# Side-chain changes in a nanobody modelled against a UPF0033 domain protein

The starting design was a 116-residue nanobody (VHH), placed against a helical face and adjoining loop of a UPF0033 domain-containing protein from Gammaproteobacteria.

Target sequence: MAERILDASGLRCPMPLLKTKLELSSMLPGEELEVIATDAGSARDIPAFLKLSKHQLVSSTEADGCFRFVIKCGG

Starting design: QLQLVESGGGLVQAGGSMRLSCAASGSISGYLTGWHRQAPGKQRELVAAIYDGDIYYDDSVKGRFTISRDNTKNTVYLQMNSLKVEDTAVYYCARHHYYYPSYDYWGQGTQVTVSS

Here is the predicted structure of the unmutated complex.
């Protein structure tokens, strides 16, 4: 259940990833963020970033060039 | 180790203009560089960013603020026009690492105060 939604649609690399990192840095552990992106590079890079972080990718979906990530903040 | 030094802040009346500068001790060309601001009691927010010619502005500042870069001087600027009281904040320059926020470089901040 995402408490916040970050709409990064229409933004090109690296803006969706930067905004995701900044938003997560302001969140408490256990809070969820939904990120919406349309940039294909960002759809690759956001999961890659999460694998290197304390945050957890809860779900990842794609439809018609729109990518949605639900992320659980890990501190 | 990159150092960033902001300058140009101060007191200005609403409707006025101000230009901030961020001098870097090394190359900023090809890196994501941005201006952030933090108002009292609020979280720091991204105001504007520049990456390899692409520019981003927060909706609250579009049409009023202009980010620019001088690669020969390793300097990033923020021209702020039509200032409002809500623009009052400490403004920070940052060069962002692509993945690791712990490797971002931040300036010390410069205070911008907009009085009515």
């Amino acid at each position: 259940m995402a408490e916040r939604i970050l709409d990064a649609s229409g933004l090109r690399c690296p803006m969706p990833l930067l905004k995701t990192k900044l938003e997560l840095s302001s969140m408490l552990p256990g809070e969820e963020l939904e990120v919406i992106a349309t940039d294909a590079g960002s759809a690759r890079d956001i999961p890659a970033f999460l694998k290197l972080s304390k945050h957890q990718l809860v779900s990842s979906t794609e439809a018609d060039g729109c990518f949605r990530f639900v992320i659980k903040c890990g501190g | 180790q990159l150092q960033l030094v902001e300058s140009g802040g101060g007191l200005v009346q609403a409707g006025g203009s101000m230009r901030l500068s961020c001098a870097a001790s090394g190359s900023i060309s090809g890196y994501l560089t941005g201006w952030h601001r933090q108002a009292p009691g609020k979280q720091r927010e991204l105001v504007a960013a520049i990456y390899d010619g692409d520019i981003y502005y927060d909706d609250s500042v579009k049409g009023r603020f202009t980010i620019s870069r001088d690669n020969t001087k390793n300097t990033v600027y923020l021209q702020m026009n039509s200032l409002k009281v809500e623009d009052t904040a400490v403004y920070y320059c940052a060069r962002h690492h692509y993945y690791y926020p712990s490797y971002d470089y931040w300036g010390q901040g410069t205070q911008v105060t907009v009085s009515s």

Residues are numbered sequentially along each chain, not by an antibody convention. The nanobody's third binding loop, CDR3, laid Tyr98, Tyr99 and Tyr100 across a patch that included target Leu17, Asp45, Phe49 and Leu52. CDR1 and CDR2 covered the area around target Pro14 and Met15, while framework residues His36 and Leu46 rested on target Leu22.

Each step changed the parent, meaning the best design so far, and was compared with it. Every structure, gain, loss and neutral result described here was computed rather than measured.

## Step 1: Tyrosine 56 to phenylalanine

In CDR2, Tyr56 lay against target Leu11, Met15 and Lys19 and formed a hydrogen bond with the lysine. Removing its hydroxyl was predicted to weaken binding. The variant could not be placed reliably on the target, which suggests that a plain phenyl ring was insufficient here.

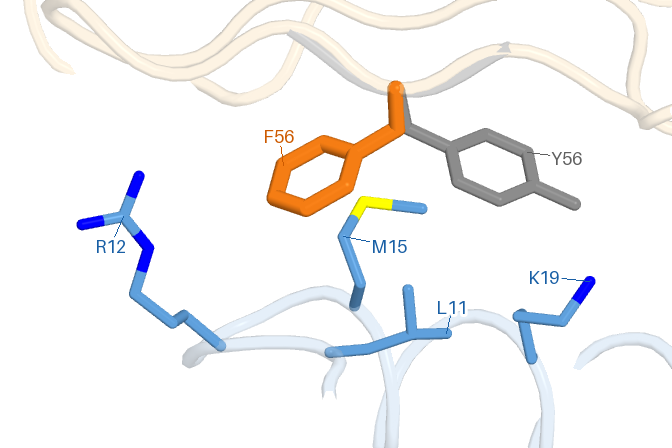
Tyrosine 56 (gray) to phenylalanine (orange), laid onto the parent's pose, with target Leu11, Met15 and Lys19 in blue. Throughout, dashed lines are the polar contacts of just the one model drawn; the discussion ignores those that don't recur across predictions.

## Step 2: Leucine 32 to proline, proline 101 to aspartate, serine 102 to aspartate

Leu32 of CDR1 touched target Pro14 and Leu18. In CDR3, Pro101 touched target Lys21, and Ser102 had no lasting partner. The combination was inferior by the score, and its binding geometry was uncertain. Proline may have distorted CDR1, although the two added charges could also have been responsible.

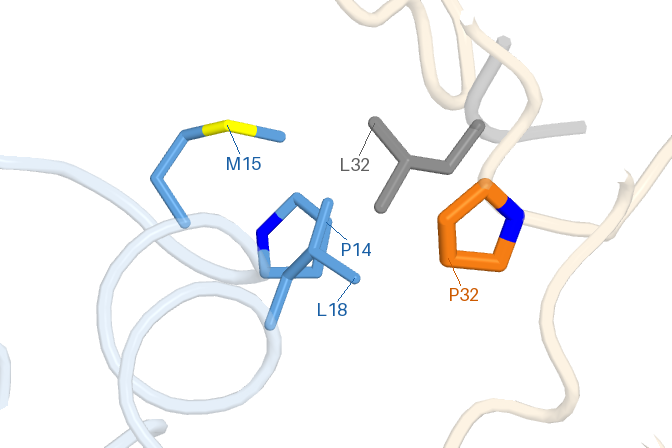
Leucine 32 to proline, with target Pro14, Met15 and Leu18.

## Step 3: Tyrosine 56 to leucine, tyrosine 100 to aspartate, proline 101 to tyrosine

Binder Tyr56 contacted target Leu11, Met15 and Lys19, while binder Tyr100 and Pro101 met target Leu52 and Lys21, respectively. The predicted effect was negative. No dependable complex emerged, but losing two aromatic contacts and putting a charge near a leucine were plausible costs.

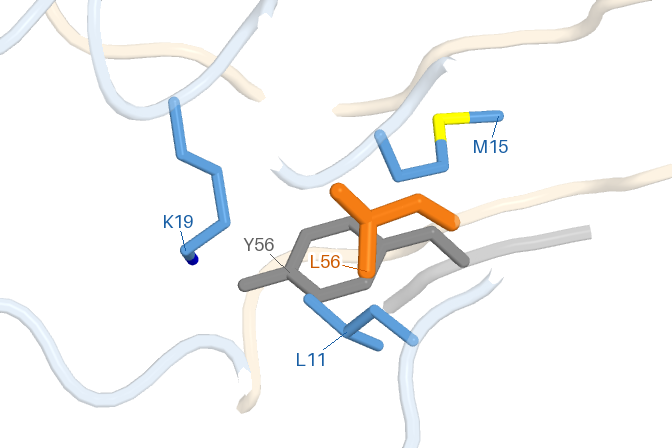
Tyrosine 56 to leucine, with target Leu11, Met15 and Lys19.

## Step 4: Tyrosine 98 to tryptophan

Binder Tyr98 nestled among target Cys13, Pro14, Leu17 and Asp45, hydrogen bonding to that aspartate and, through its backbone, to target Lys21. Tryptophan was expected to reduce affinity. The model found no convincing placement, perhaps because the bulkier ring fitted poorly and could not reproduce the hydroxyl's bond.

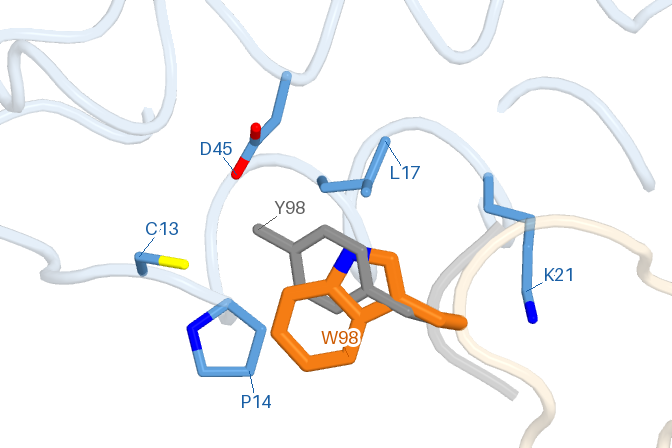
Tyrosine 98 to tryptophan, with target Cys13, Pro14, Leu17 and Asp45.

## Step 5: Proline 101 to alanine

Binder Pro101 leaned on target Lys21. Alanine was predicted to be harmless but offered no advantage, so the parent stayed. The new residue only grazed the lysine, which gained a salt bridge to binder Asp104. Hydrogen bonds from the binder's Tyr98 backbone to that lysine, and from binder Gln43 to the target's Ser26 backbone, disappeared. These shifts may have cancelled out.

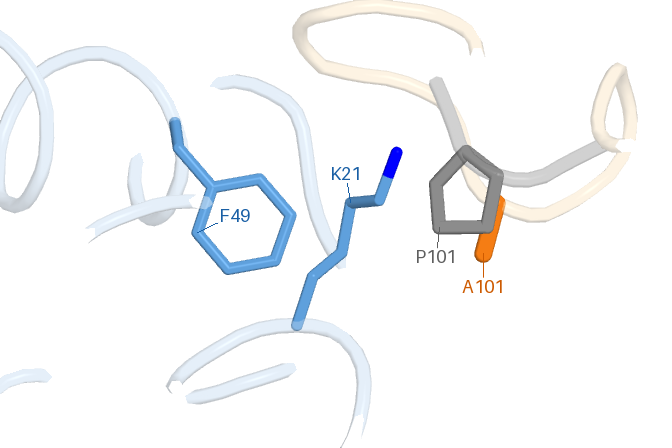
Proline 101 to alanine, with target Lys21 and Phe49.

## Step 6: Tyrosine 99 to methionine

Binder Tyr99 covered target Leu17, Asp45, Ala48 and Phe49, with a hydrogen bond to the aspartate. The predicted effect was neutral, and the change was not kept. Methionine gave up that bond and target Ala48 but reached target Leu52, suggesting that nonpolar packing could stand in for the hydroxyl.

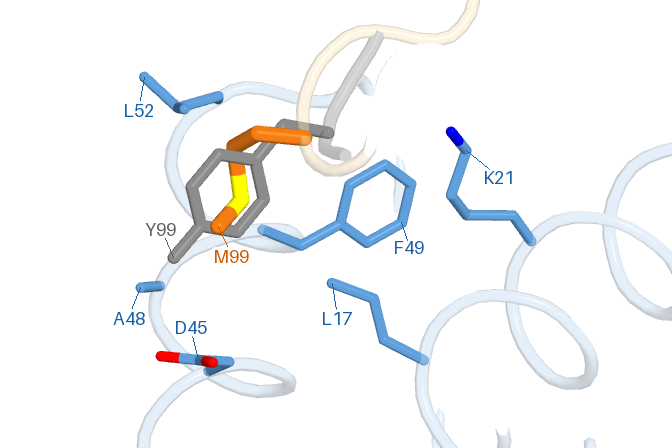
Tyrosine 99 to methionine, with target Leu17, Asp45, Phe49 and Leu52.

## Step 7: Histidine 97 to serine

His97 of CDR3 bonded to target Lys21 through its backbone. Serine was predicted to be harmful, and left the nanobody's position in doubt. Since serine has the same backbone atoms, the contacts do not explain the result; the histidine may have supported the loop's shape.

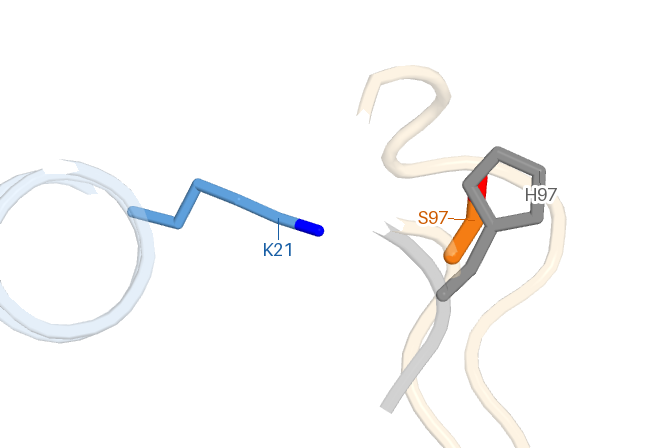
Histidine 97 to serine, with target Lys21.

## Step 8: Leucine 32 to tyrosine

Binder Leu32 sat against target Pro14 and Leu18. With tyrosine there, the design was inferior by the score and had no well-defined placement. A long ring with a polar tip probably suited this hydrophobic spot less than a compact aliphatic group did.

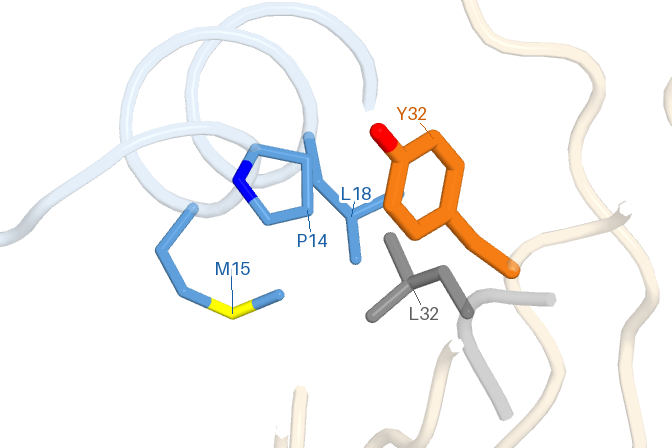
Leucine 32 to tyrosine, with target Pro14, Met15 and Leu18.

## Step 9: Tyrosine 98 to aspartate, tyrosine 99 to leucine, tyrosine 100 to phenylalanine

These CDR3 tyrosines spanned the surface from target Pro14 to Leu52, and the first two bonded to target Asp45. Replacing all three was predicted to weaken binding. No trustworthy arrangement was found. Repulsion between binder Asp98 and target Asp45 was one likely contributor, though it was not tested alone.

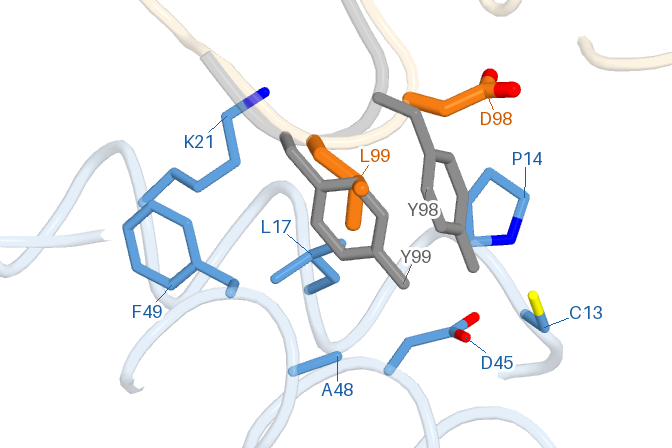
Tyrosine 98 to aspartate and tyrosine 99 to leucine, with target Pro14, Leu17, Asp45 and Phe49.

## Step 10: Aspartate 54 to serine, tyrosine 56 to asparagine, tyrosine 100 to tryptophan

Asp54 of CDR2 formed a salt bridge with target Arg12. Binder Tyr56 met target Leu11, Met15 and Lys19, and binder Tyr100 met target Leu52. Together the changes were expected to reduce affinity. The complex was poorly defined, possibly because the two smaller residues left CDR2 with too little contact.

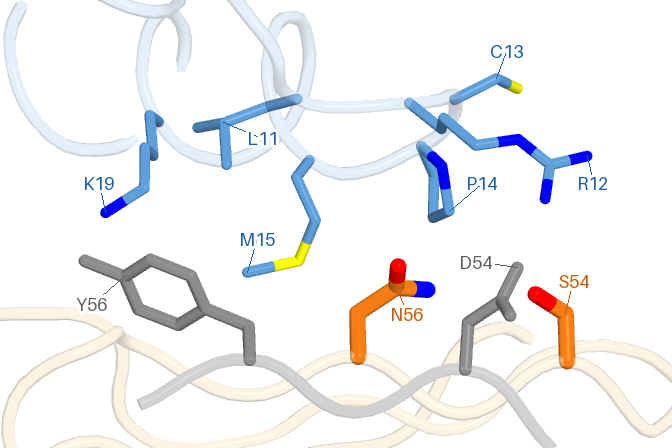
Aspartate 54 to serine and tyrosine 56 to asparagine, with target Arg12, Met15 and Lys19.

## Step 11: Tyrosine 56 to tryptophan

Binder Tyr56 lay across target Leu11, Met15 and Lys19, bonding to the last. Tryptophan was predicted to strengthen binding, and this variant became the parent.

The new ring's only steady partner was target Met15. Binder Asp104 gained a salt bridge to target Lys21, while binder Gln43 and Tyr99 lost their hydrogen bonds to target Ser26 and Asp45, respectively. The contacts alone do not explain the gain, but a broad indole may cover methionine better than either tyrosine or phenylalanine.

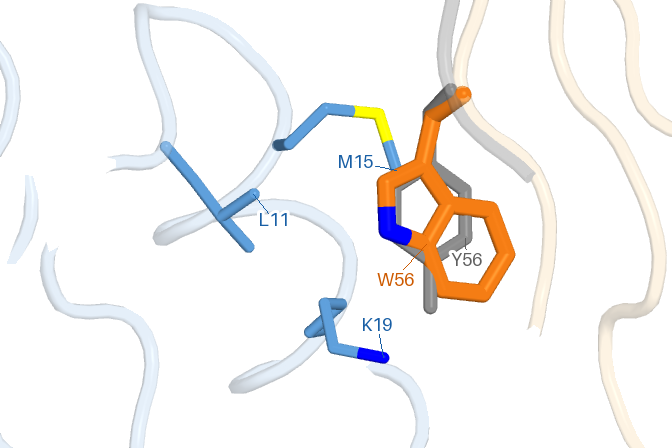
Tyrosine 56 to tryptophan, with target Leu11, Met15 and Lys19.

## Step 12: Histidine 96 to asparagine

His96, near the start of CDR3, pressed against target Leu18. The predicted effect of asparagine was strongly negative, and the variant could not be positioned with confidence. Asparagine can mimic some of histidine's hydrogen bonding, so the ring's size and packing were probably what mattered.

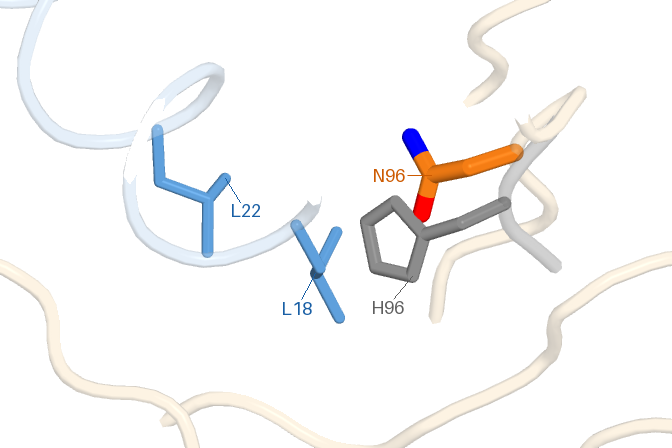
Histidine 96 to asparagine, with target Leu18 and Leu22.

## Step 13: Leucine 32 to isoleucine, aspartate 54 to asparagine, tyrosine 99 to phenylalanine

In the parent, Leu32 touched target Pro14 and Leu18, Asp54 paired with target Arg12, and Tyr99 touched target Leu17 and Phe49. The combination was expected to enhance affinity, and all three changes were carried forward.

Binder Ile32 kept the same partners, and Asn54 traded the salt bridge for a hydrogen bond to the target's Cys13 backbone. Binder Phe99 added target Ala48 and Leu52, while binder Pro101 and Asp104 lost contact with target Lys21. Better hydrophobic coverage may have helped, but no single change can take the credit.

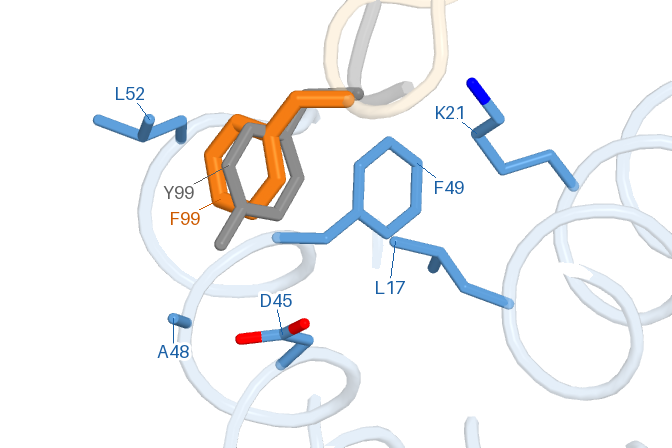
Tyrosine 99 to phenylalanine, with target Leu17, Ala48, Phe49 and Leu52.

## Step 14: Tyrosine 51 to phenylalanine, tryptophan 56 to tyrosine, serine 102 to aspartate

In CDR2, Tyr51 touched target Cys13 and Pro14, and Trp56 now touched target Met15 and Lys19. Binder Ser102 had no regular partner. The variant was inferior by the score. Both new rings kept those partners and Asp102 found none, but binder Leu46 lost target Leu22 and binder Phe99 lost target Leu52. The changes may have shifted how the whole nanobody sat.

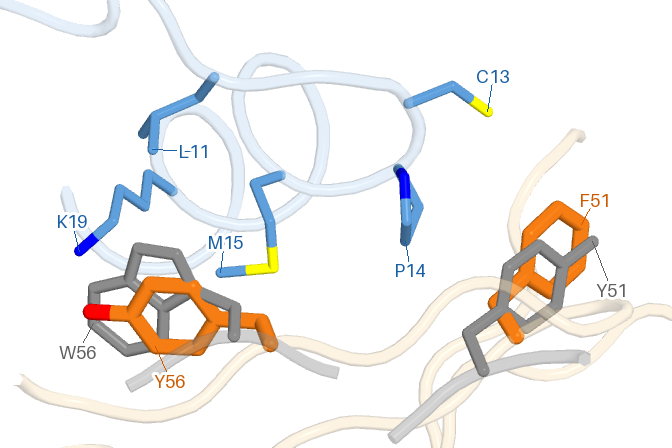
Tyrosine 51 to phenylalanine and tryptophan 56 to tyrosine, with target Cys13, Pro14, Met15 and Lys19.

## Step 15: Alanine 49 to leucine

Ala49 of CDR2 only brushed target Met15. Enlarging it was predicted to be harmful. Leucine reached target Met15 and Leu18, yet binder Asn54 lost its bond to the target's Cys13 backbone. The added bulk may have gained local contact by displacing the rest of the loop.

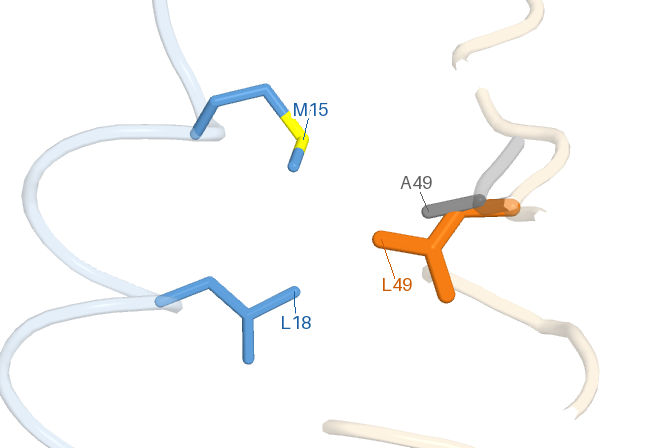
Alanine 49 to leucine, with target Met15 and Leu18.

## Step 16: Threonine 33 to methionine

Thr33 of CDR1 made no persistent contact with the target. Methionine was predicted to be helpful and entered the parent. It made no persistent contact either, so the interface offers no direct explanation. An effect on the nanobody's own packing beside Ile32 is possible.

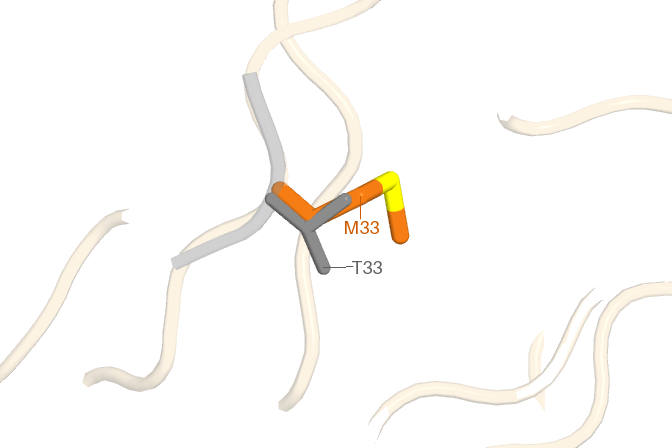
Threonine 33 to methionine, with no target residue close enough to be drawn.

## Step 17: Tyrosine 98 to alanine, tyrosine 100 to phenylalanine, proline 101 to glycine

Binder Tyr98 retained its packing around target Pro14 and Leu17 and its bonds to target Lys21 and Asp45. Binder Tyr100 touched target Leu52, and Pro101 now rested on target Phe49. The changes were predicted to weaken binding greatly.

Ala98, Phe100 and Gly101 merely skimmed target Leu17, Lys21 and Phe49, respectively, and binder Phe99 also lost its hold on target Phe49. Removing an anchoring ring while making the backbone more flexible probably loosened CDR3.

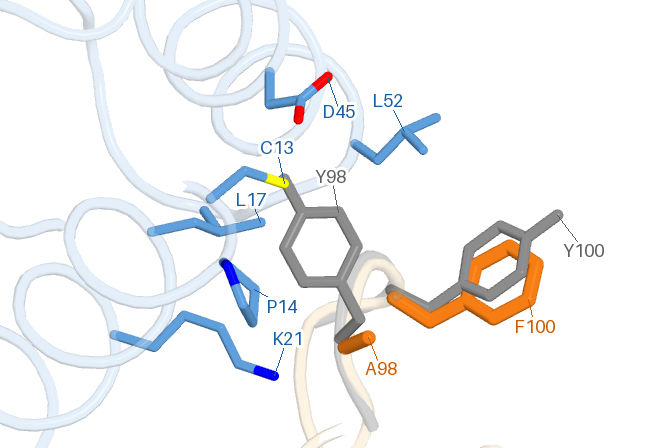
Tyrosine 98 to alanine and tyrosine 100 to phenylalanine, with target Leu17, Lys21, Asp45 and Leu52.

## Step 18: Tyrosine 51 to phenylalanine, tryptophan 56 to tyrosine, phenylalanine 99 to tyrosine

Binder Tyr51 and Trp56 met target Pro14 and Met15, respectively, and binder Phe99 covered target Leu17, Asp45, Ala48, Phe49 and Leu52. The predicted effect was negative.

Phe51 stayed on target Pro14, while Tyr56 regained target Leu11 and the bond to target Lys19. Tyr99 bonded to target Asp45 but lost target Leu52. The restored hydrogen bonds may have added little because polar groups must give up water to form them.

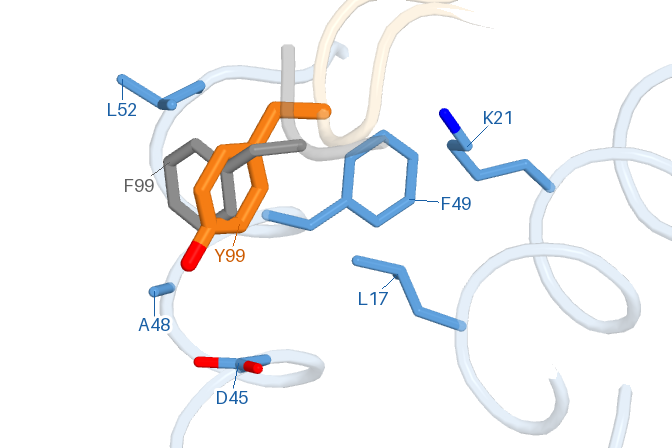
Phenylalanine 99 to tyrosine, with target Leu17, Asp45, Phe49 and Leu52.

## The resulting design

The best design came from step 16 and carried leucine 32 to isoleucine, threonine 33 to methionine, aspartate 54 to asparagine, tyrosine 56 to tryptophan and tyrosine 99 to phenylalanine. It was far superior to the start by the score, with moderate confidence in its predicted interface.

Final sequence: QLQLVESGGGLVQAGGSMRLSCAASGSISGYIMGWHRQAPGKQRELVAAIYDGNIWYDDSVKGRFTISRDNTKNTVYLQMNSLKVEDTAVYYCARHHYFYPSYDYWGQGTQVTVSS

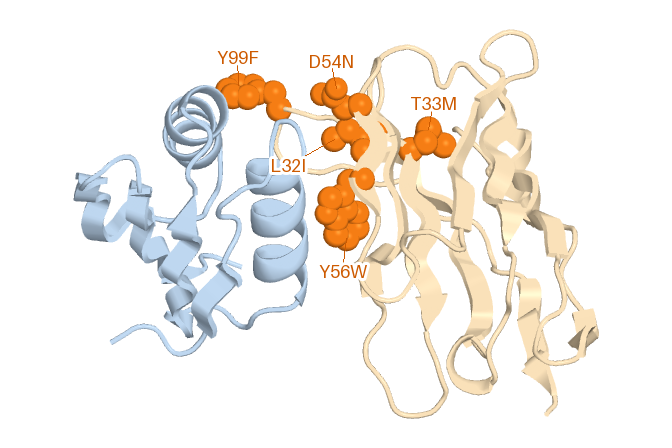
The final complex, with the target pale blue, the binder pale orange and the side chains that differ from the start as orange spheres.

## What this target wants from a binder

The predictions favor a largely hydrophobic interface centred on CDR3. Binder Tyr98 supplies both a ring against target Pro14 and Leu17 and a hydroxyl for target Asp45. Binder position 99 suits a nonpolar group that reaches target Phe49 and Leu52: phenylalanine was part of a favored combination, and methionine was tolerated. Binder His96, over target Leu18, is especially worth keeping, and the neighbouring His97 is preferred to serine.

Elsewhere on the binder, the predictions favor tryptophan at 56 over target Met15, a branched aliphatic residue at 32 beside target Pro14 and Leu18, and methionine at 33 for reasons that remain unclear. Asparagine at 54 can bond to the target's backbone, although its own contribution was not isolated.

They argue against bulky replacements at binder positions 32 and 49, smaller residues at 56 and 96, and replacing Tyr98. They also caution against choosing a side chain merely because it adds a contact or a hydrogen bond, since the fit elsewhere may suffer.